The target is a DUF3102 domain-containing protein from Azospirillum: MLPTIAVDLPFLAREVNDAHAQTQYHAKGMLLEAKRAGEALVKAKGLCPHGTFKDWVQAHCRLSYRQATAYMRVAKLSKDADLRTFDGGIDAFLQTFATKRIKDPAPEFTHRDADYVLRIHVLAERGAEHERDVAADKLTQTAERFGMTAEAMVKQAHKLRPNNDLTDAEKEARTFEECLKAQASAFQEREAIFRELEEQFSNTPKEDLLRILTDLRIKGVW

The starting design is a 63-residue minibinder: SLIEDEYFELMDFADEMGSVKLFESTFNEFLEGVDEEDEDDVFNKRKYGRLLEQLKEKKKEQQ

The two are predicted to dock like this:
Amino acid sequence: MLPTIAVDLPFLAREVNDAHAQTQYHAKGMLLEAKRAGEALVKAKGLCPHGTFKDWVQAHCRLSYRQATAYMRVAKLSKDADLRTFDGGIDAFLQTFATKRIKDPAPEFTHRDADYVLRIHVLAERGAEHERDVAADKLTQTAERFGMTAEAMVKQAHKLRPNNDLTDAEKEARTFEECLKAQASAFQEREAIFRELEEQFSNTPKEDLLRILTDLRIKGVW
Amino acid sequence: SLIEDEYFELMDFADEMGSVKLFESTFNEFLEGVDEEDEDDVFNKRKYGRLLEQLKEKKKEQQ
Repeated sequence: MLPTIAVDLPFLAREVNDAHAQTQYHAKGMLLEAKRAGEALVKAKGLCPHGTFKDWVQAHCRLSYRQATAYMRVAKLSKDADLRTFDGGIDAFLQTFATKRIKDPAPEFTHRDADYVLRIHVLAERGAEHERDVAADKLTQTAERFGMTAEAMVKQAHKLRPNNDLTDAEKEARTFEECLKAQASAFQEREAIFRELEEQFSNTPKEDLLRILTDLRIKGVW
Repeated sequence: SLIEDEYFELMDFADEMGSVKLFESTFNEFLEGVDEEDEDDVFNKRKYGRLLEQLKEKKKEQQ
């Protein structure tokens, strides 16, 4: 029986290589769709009452909770890595980046934190002497909470601020000084309210506290 | 029960006003909903647990 070995082997090698290329192509497609599913799951978790997300996944999603957490991990890790350049599938991606999230649990610095920091920074630099001291202390305390220097935190806050914040008004010097006085007055009112309500807030139902916090935000006090 | 962002808002507020009691009450309630298999729940548990211990240390030094 004959020696189809040389002819069969080169042909079979080409079939192996062509099929392998297709598995790599489809694995990348699966990775990109895993990211899309993970992003949706992250959003859904933020909308679920705390502690109910797993039940929600099990009731409404056609996948296991373990698969859901894998998709969410892909979505989160892909912010630090370009999936378009990664050669591999979901499991390879997760194994390659598995240790990054636990090494340094960085504090989350939000746009709300940025707004607070910028308002306090302006007061710390341009407020009256007493107001400058209070604001400088608050800026330092906030920076320590996020594990940053005050300078780095202010720089980050400028990157995250909304387009319609008071910083754009600073280009008009007379209006700028009026905005500083309003911010200083709101800050002083907030500190007075906190001192008066400190023990009362400790005993208030949390739903009522959230309503109070919303009212304070509308007034610009918190 | 609250959504997770509402728990974070209450703990951030308690930290700002220096209330260990409100912070700890809110944190303990948050812990009841933590899923140890969820990486975000574990991360937030560690983050706010650290903030609570820092607040406790600050209040102890004021005595």

The site includes a largely hydrophobic helical surface of the target (F194, L209, L210, L213), bordered by K206 and R217. The binder's first two helices lie against it and also reach the target's H50 loop, while acidic binder residues further along the chain meet target K45, K54, R73, K76 and R101. All structures and binding effects described here are computed predictions, not measurements. Each variant is compared with the parent sequence, the best design up to that point.

## Variant 1: L10N, D38Q, R50G

Binder L10 packs against target K206, L209 and L210, binder D38 pairs with target K45, and binder R50 grazes target P105. Together, the substitutions are predicted to be strongly damaging, and no reliable complex is obtained. A polar amide in place of a well-packed leucine is a plausible cause, but the lost charges or a helix-weakening glycine could also contribute.

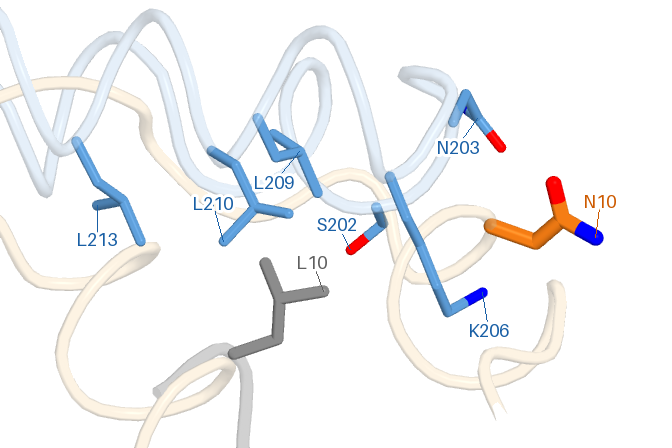
L10N, overlaid on the parent pose near target K206, L209 and L210, with the old side chain gray, the new one orange and target residues blue. The close-ups each come from a single predicted structure, whose polar contacts are dashed; the text follows the consensus of the predictions, so the two can differ.

## Variant 2: E9N

Binder E9 lies against target L213 and R217 and forms a salt bridge with the latter. Asparagine is predicted to be tolerated, with no real change, so the parent stays. N9 only brushes target L210, L213 and W222, while binder E16 gains a hydrogen bond to W222. The salt bridge appears dispensable, or its loss is offset.

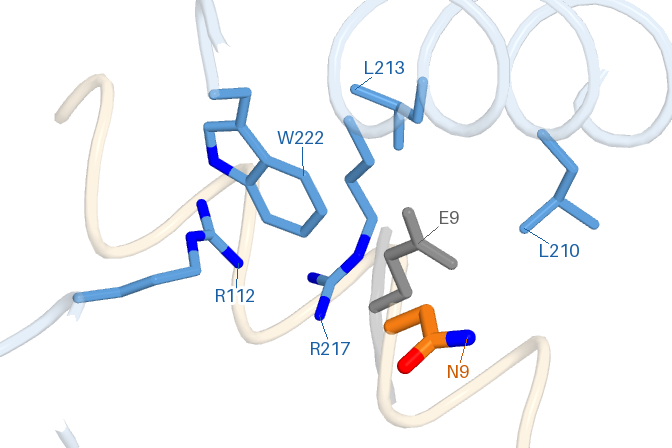
E9N with target L210, L213, R217 and W222.

## Variant 3: E9D

This substitution shortens the binder side chain that meets target L213 and R217, keeping its charge. The predicted effect is neutral, and the parent is retained. D9 preserves the salt bridge but not the packing, which suggests that packing here adds little.

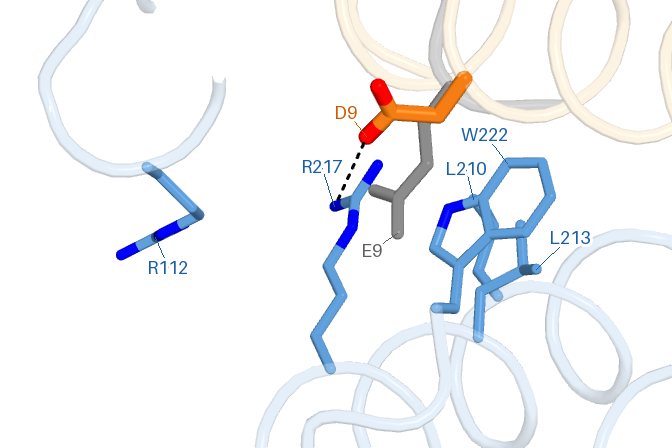
E9D with target L213, R217 and neighboring residues.

## Variant 4: L22I

Binder L22, in the second helix, rests on target L209. Its isomer isoleucine is predicted to be severely damaging, leaving no dependable binding pose. Both are hydrophobic, so shape probably matters: branching next to the backbone may fit this spot poorly and is less favorable in a helix.

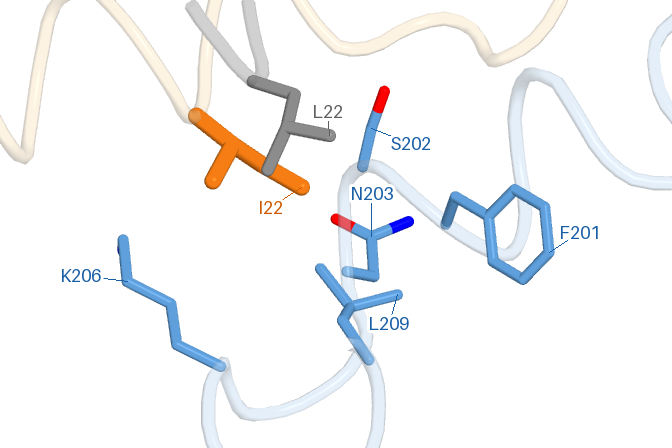
L22I, overlaid on the parent pose, with target F201, K206 and L209.

## Variant 5: K59R

Binder K59, in the third helix, has no persistent contact with the target. Arginine is predicted to be tolerated without benefit and is not adopted. It makes only glancing contact with target E198, as might be expected of a charge-preserving change at the periphery.

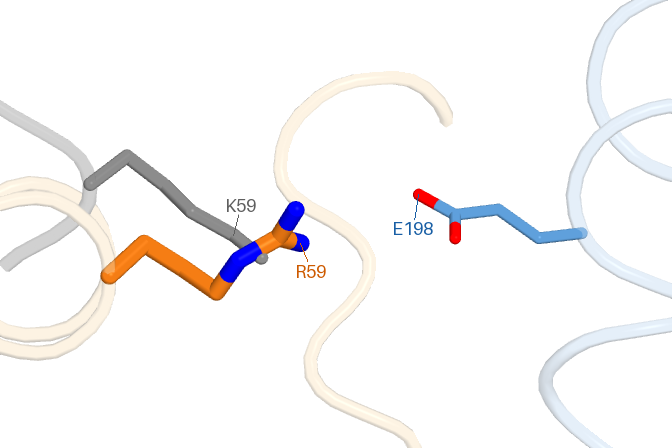
K59R with target E198.

## Variant 6: L10Q, D40E

Binder L10 sits on target K206, L209 and L210, and binder D40 forms salt bridges with target K76 and R101. The pair is predicted to be highly damaging, and the binder cannot be placed with confidence. D40E keeps its charge, so suspicion falls on a polar residue again replacing L10, although neither change is tested alone.

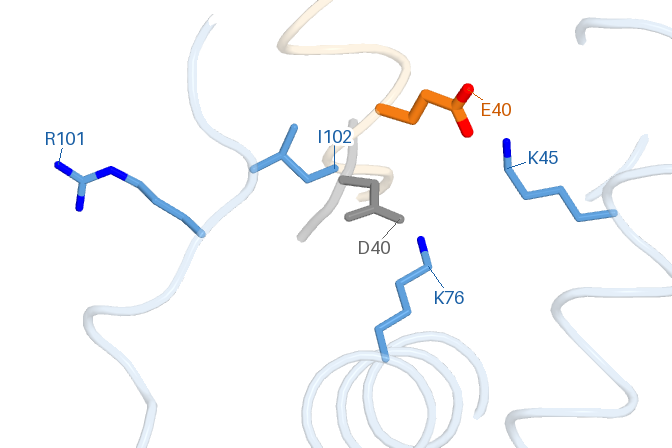
D40E with target K45, K76, R101 and I102.

## Variant 7: E9D, E29D

Both binder glutamates pack against and pair with basic target residues, E9 with R217 and E29 with K206. Shortening both is predicted to make little difference, and the parent stands. Each aspartate keeps its salt bridge, suggesting that these flexible partners can accommodate a shorter acid.

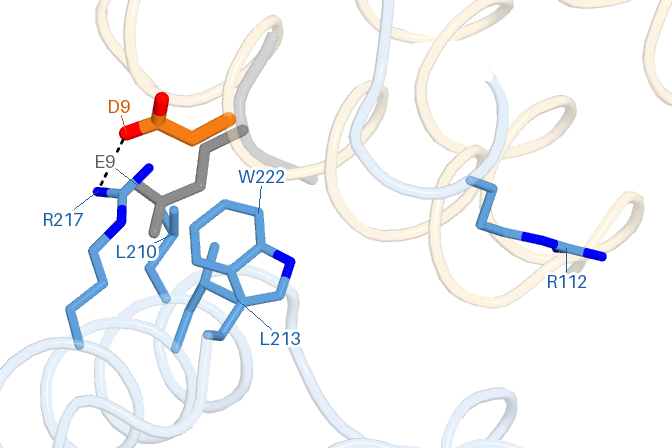
E9D with target R217 and nearby L210 and L213.

## Variant 8: L22F

Here an aromatic ring replaces the binder leucine that contacts target L209. The prediction is strongly damaging, with no credible pose. Since isoleucine also fares badly, the position seems to need leucine's particular shape, whether for meeting the target or for packing the binder's own helices.

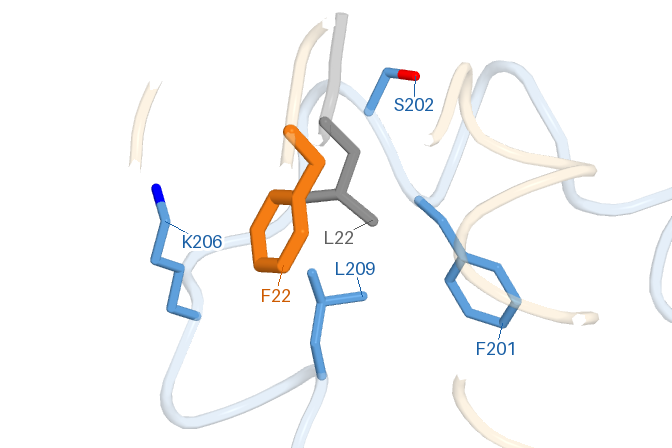
L22F, overlaid on the parent pose, with target F201, K206 and L209.

## Variant 9: M17Y, E39Y

Binder M17 nestles against target F194, E198 and F201, and binder E39 forms a salt bridge with target R73. The two tyrosines are predicted to be very damaging, and the modelled complex becomes unreliable. A rigid ring may not fit where methionine does, and a charge pair is also removed; these effects cannot be separated.

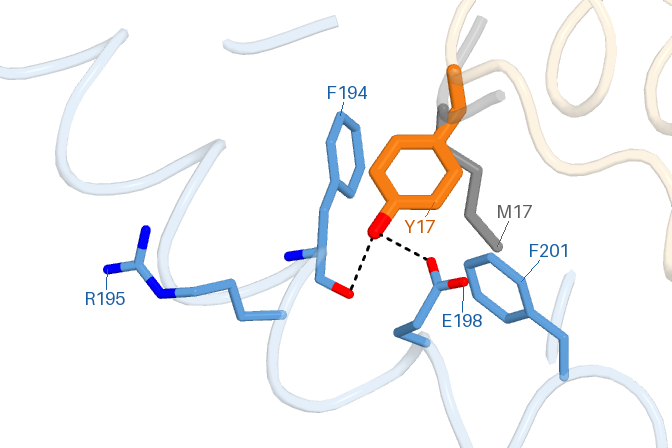
M17Y with target F194, R195, E198 and F201.

## Variant 10: F30M, E37S

Binder F30 packs on target H50 and makes a backbone hydrogen bond to it, while binder E37 pairs with target K54. This variant is predicted to be damaging. M30 keeps both kinds of contact with H50, but S37 loses the salt bridge and only skims target Y65. The cost could come from that lost pairing or from removing the ring beside the histidine.

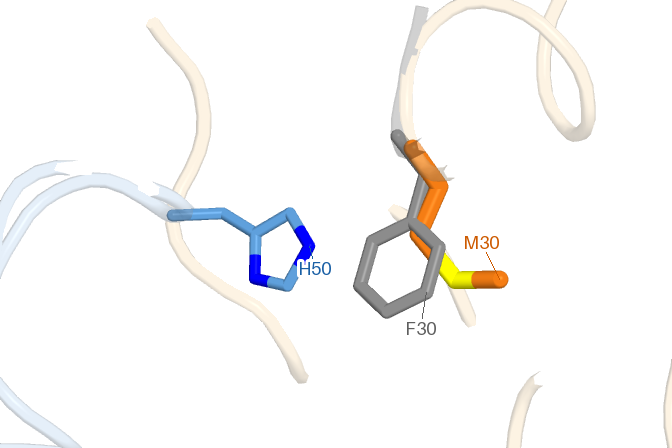
F30M with target H50.

## Variant 11: L22I, E39K

Binder L22 contacts target L209, and binder E39 pairs with target R73. The combination is predicted to be severely damaging and yields no trustworthy pose. L22I does this by itself, so the result says little about E39K, although lysine would be expected to repel R73.

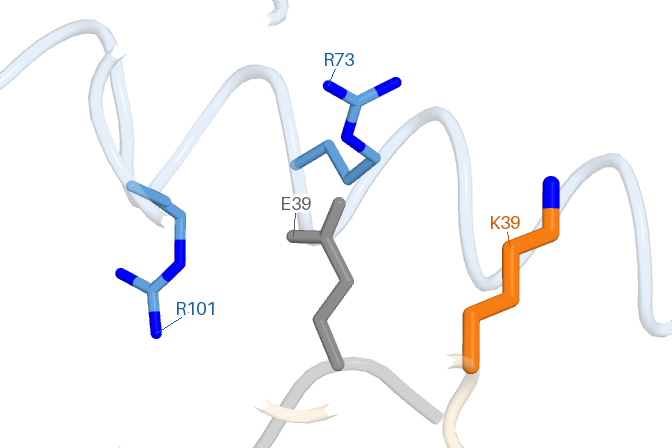
E39K, overlaid on the parent pose, with target R73 and R101.

## Variant 12: I3T

Binder I3, near the N-terminus, lightly touches the target stretch from G46 to H50. Threonine is predicted to be advantageous, and this variant becomes the parent sequence. T3 makes the same faint contacts, while binder L51 gains packing on target E108 and binder K59 a salt bridge with target E191. A small polar residue may suit this loosely packed spot, but its own contacts do not explain the gain.

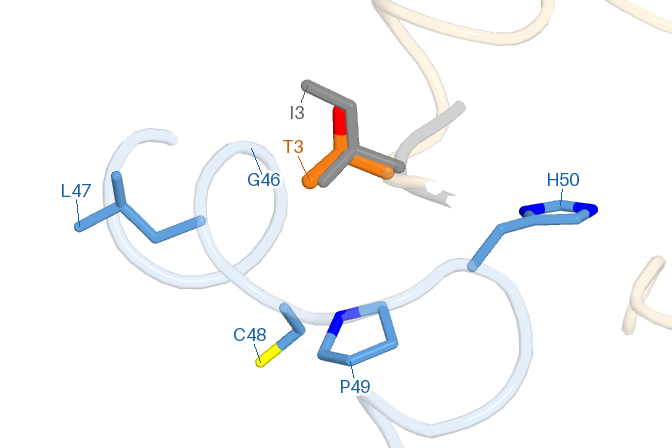
I3T with target G46, L47, C48, P49 and H50.

## Variant 13: F30Y, D35V, F43Y

Binder F30 lies against target H50, binder D35 hydrogen-bonds to target Y65, and binder F43 has no lasting target contact. The set is predicted to be advantageous, and all three substitutions are carried forward.

Y30 preserves the H50 contacts, V35 grazes target G51, K54 and Y65, and Y43 packs on target P105. Binder M17 also reaches target L213, and binder E36 pairs with target K54. Binder D38, R50 and K59 lose polar links to target Y65, E108 and E191, respectively. Aromatic rings pack well on proline, so Y43 may help, but no single substitution can be credited.

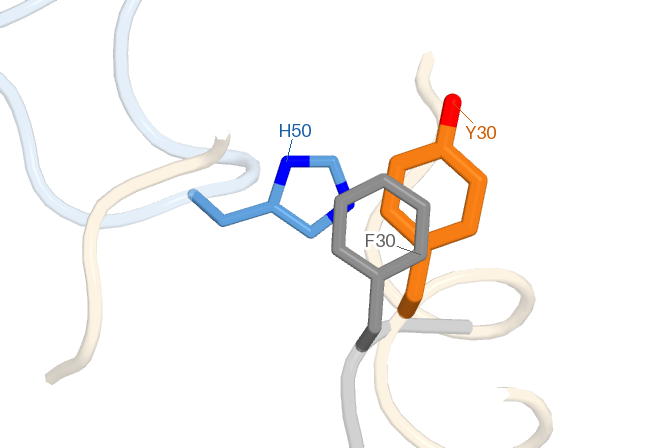
F30Y with target H50.

## Variant 14: R50K

In the current parent, binder R50 hydrogen-bonds to the backbone of target P105. Despite keeping the charge, lysine is predicted to be strongly damaging. K50 forms a salt bridge with target D104 instead. The first helix also shifts its contacts: binder F13 loses target L210, T214 and R217, while binder L2 gains L210 and E9 gains L213 and R217. Arginine's longer reach and backbone hydrogen bond may help hold the binder in a position that seats F13 well.

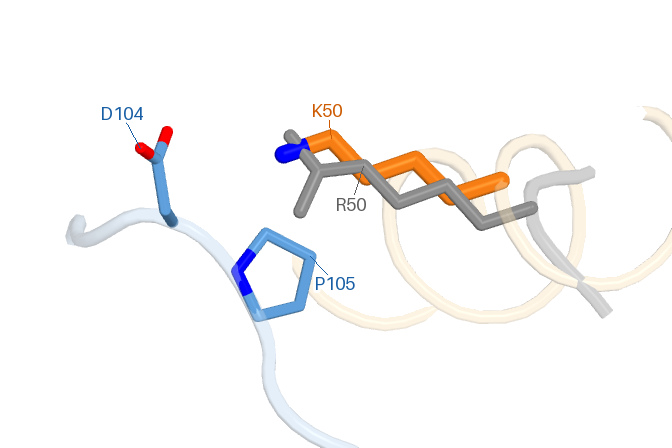
R50K with target D104 and P105.

## Variant 15: T3L, Y7T, K58E

Binder T3 now packs on target L47, binder Y7 packs on target H50, and binder K58 lies close to the like-charged target R112. The predicted outcome is highly damaging, with no convincing pose. K58E should relieve a repulsion, so loss of the Y7 ring or reversal of the helpful threonine substitution seems more likely to be responsible, though none is isolated.

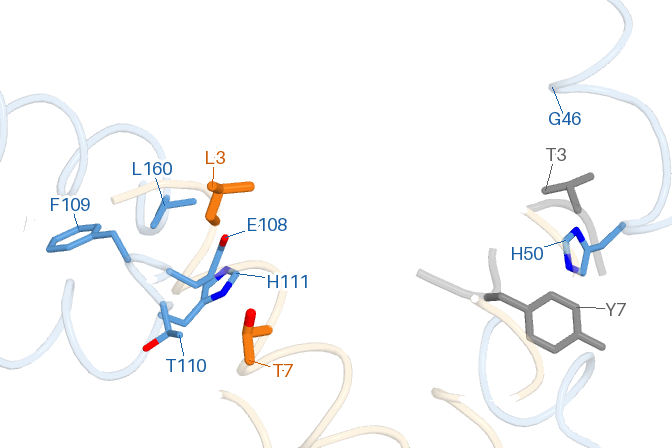
T3L and Y7T, overlaid on the parent pose, with target G46, H50 and E108 to H111.

## Variant 16: E6Q, D12W

Binder E6 packs on target L210, whereas binder D12 makes no consistent target contact. The pair is predicted to be strongly advantageous and gives the new parent sequence. Q6 stays on L210, W12 packs against target E108, and binder L2 gains contact with target K206. Plausibly, the tryptophan adds contact surface and removes an acid near E108, while a neutral amide suits L210 better than a charge. Their individual shares are unknown.

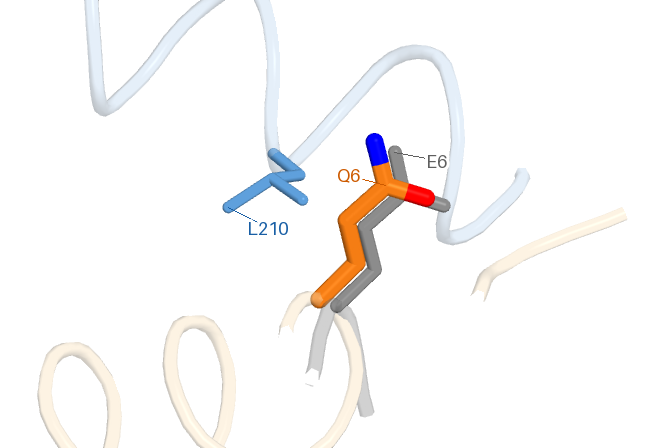
E6Q with target L210.

## Variant 17: E9T, E29Y, D40K

Binder E9 now rests on target L210, binder E29 pairs with target K206, and binder D40 with target K76 and R101. These substitutions are predicted to be very damaging, and no reliable pose remains. Position 9 accepts other small polar residues in an earlier parent, so the likelier causes are the lost E29 charge and a lysine facing two basic residues.

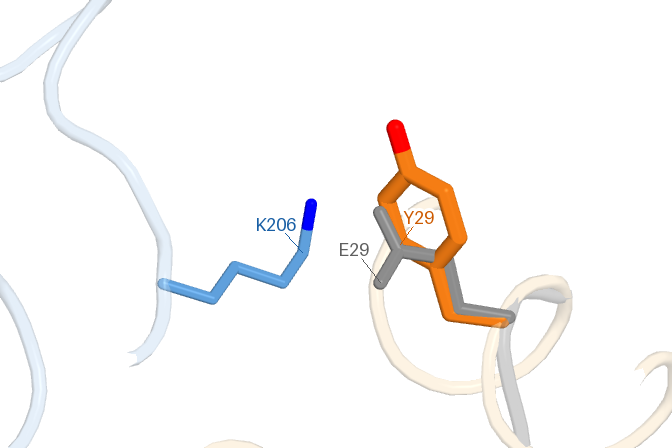
E29Y, overlaid on the parent pose, with target K206.

## Final design and target preferences

Variant 16 is the best overall, carrying I3T, E6Q, D12W, F30Y, D35V and F43Y. It has a confidently modelled interface and is predicted to bind much better than the starting design.

Its sequence is: SLTEDQYFELMWFADEMGSVKLFESTFNEYLEGVVEEDEDDVYNKRKYGRLLEQLKEKKKEQQ

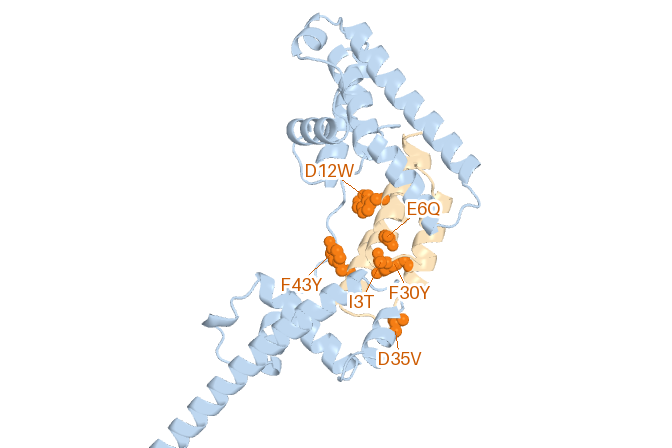
The final complex, with the target pale blue, the binder pale orange and side chains that differ from the start as orange spheres.

The predictions favor a hydrophobic center, with binder L10, F13, M17 and L22 covering target F194, L209, L210 and L213. They favor aromatic residues at binder positions 7 and 30 beside target H50, and acids at 29, 38, 39 and 40 facing target K206, K45, R73, K76 and R101. Along the target's P105–E108 loop, the best design places binder R50, Y43 and W12, and near its own N-terminus it has uncharged polar residues at 3 and 6. Binder positions 9 and 59 appear tolerant of modest changes.

The clearest substitutions to avoid, each predicted to be strongly damaging alone, are L22I, L22F and R50K, so chemical similarity is no guarantee here. On the weaker evidence of combined changes, the predictions also disfavor polar residues at binder position 10, a bulky ring at 17, loss of the rings beside target H50, and positive charges opposite the target's basic patch.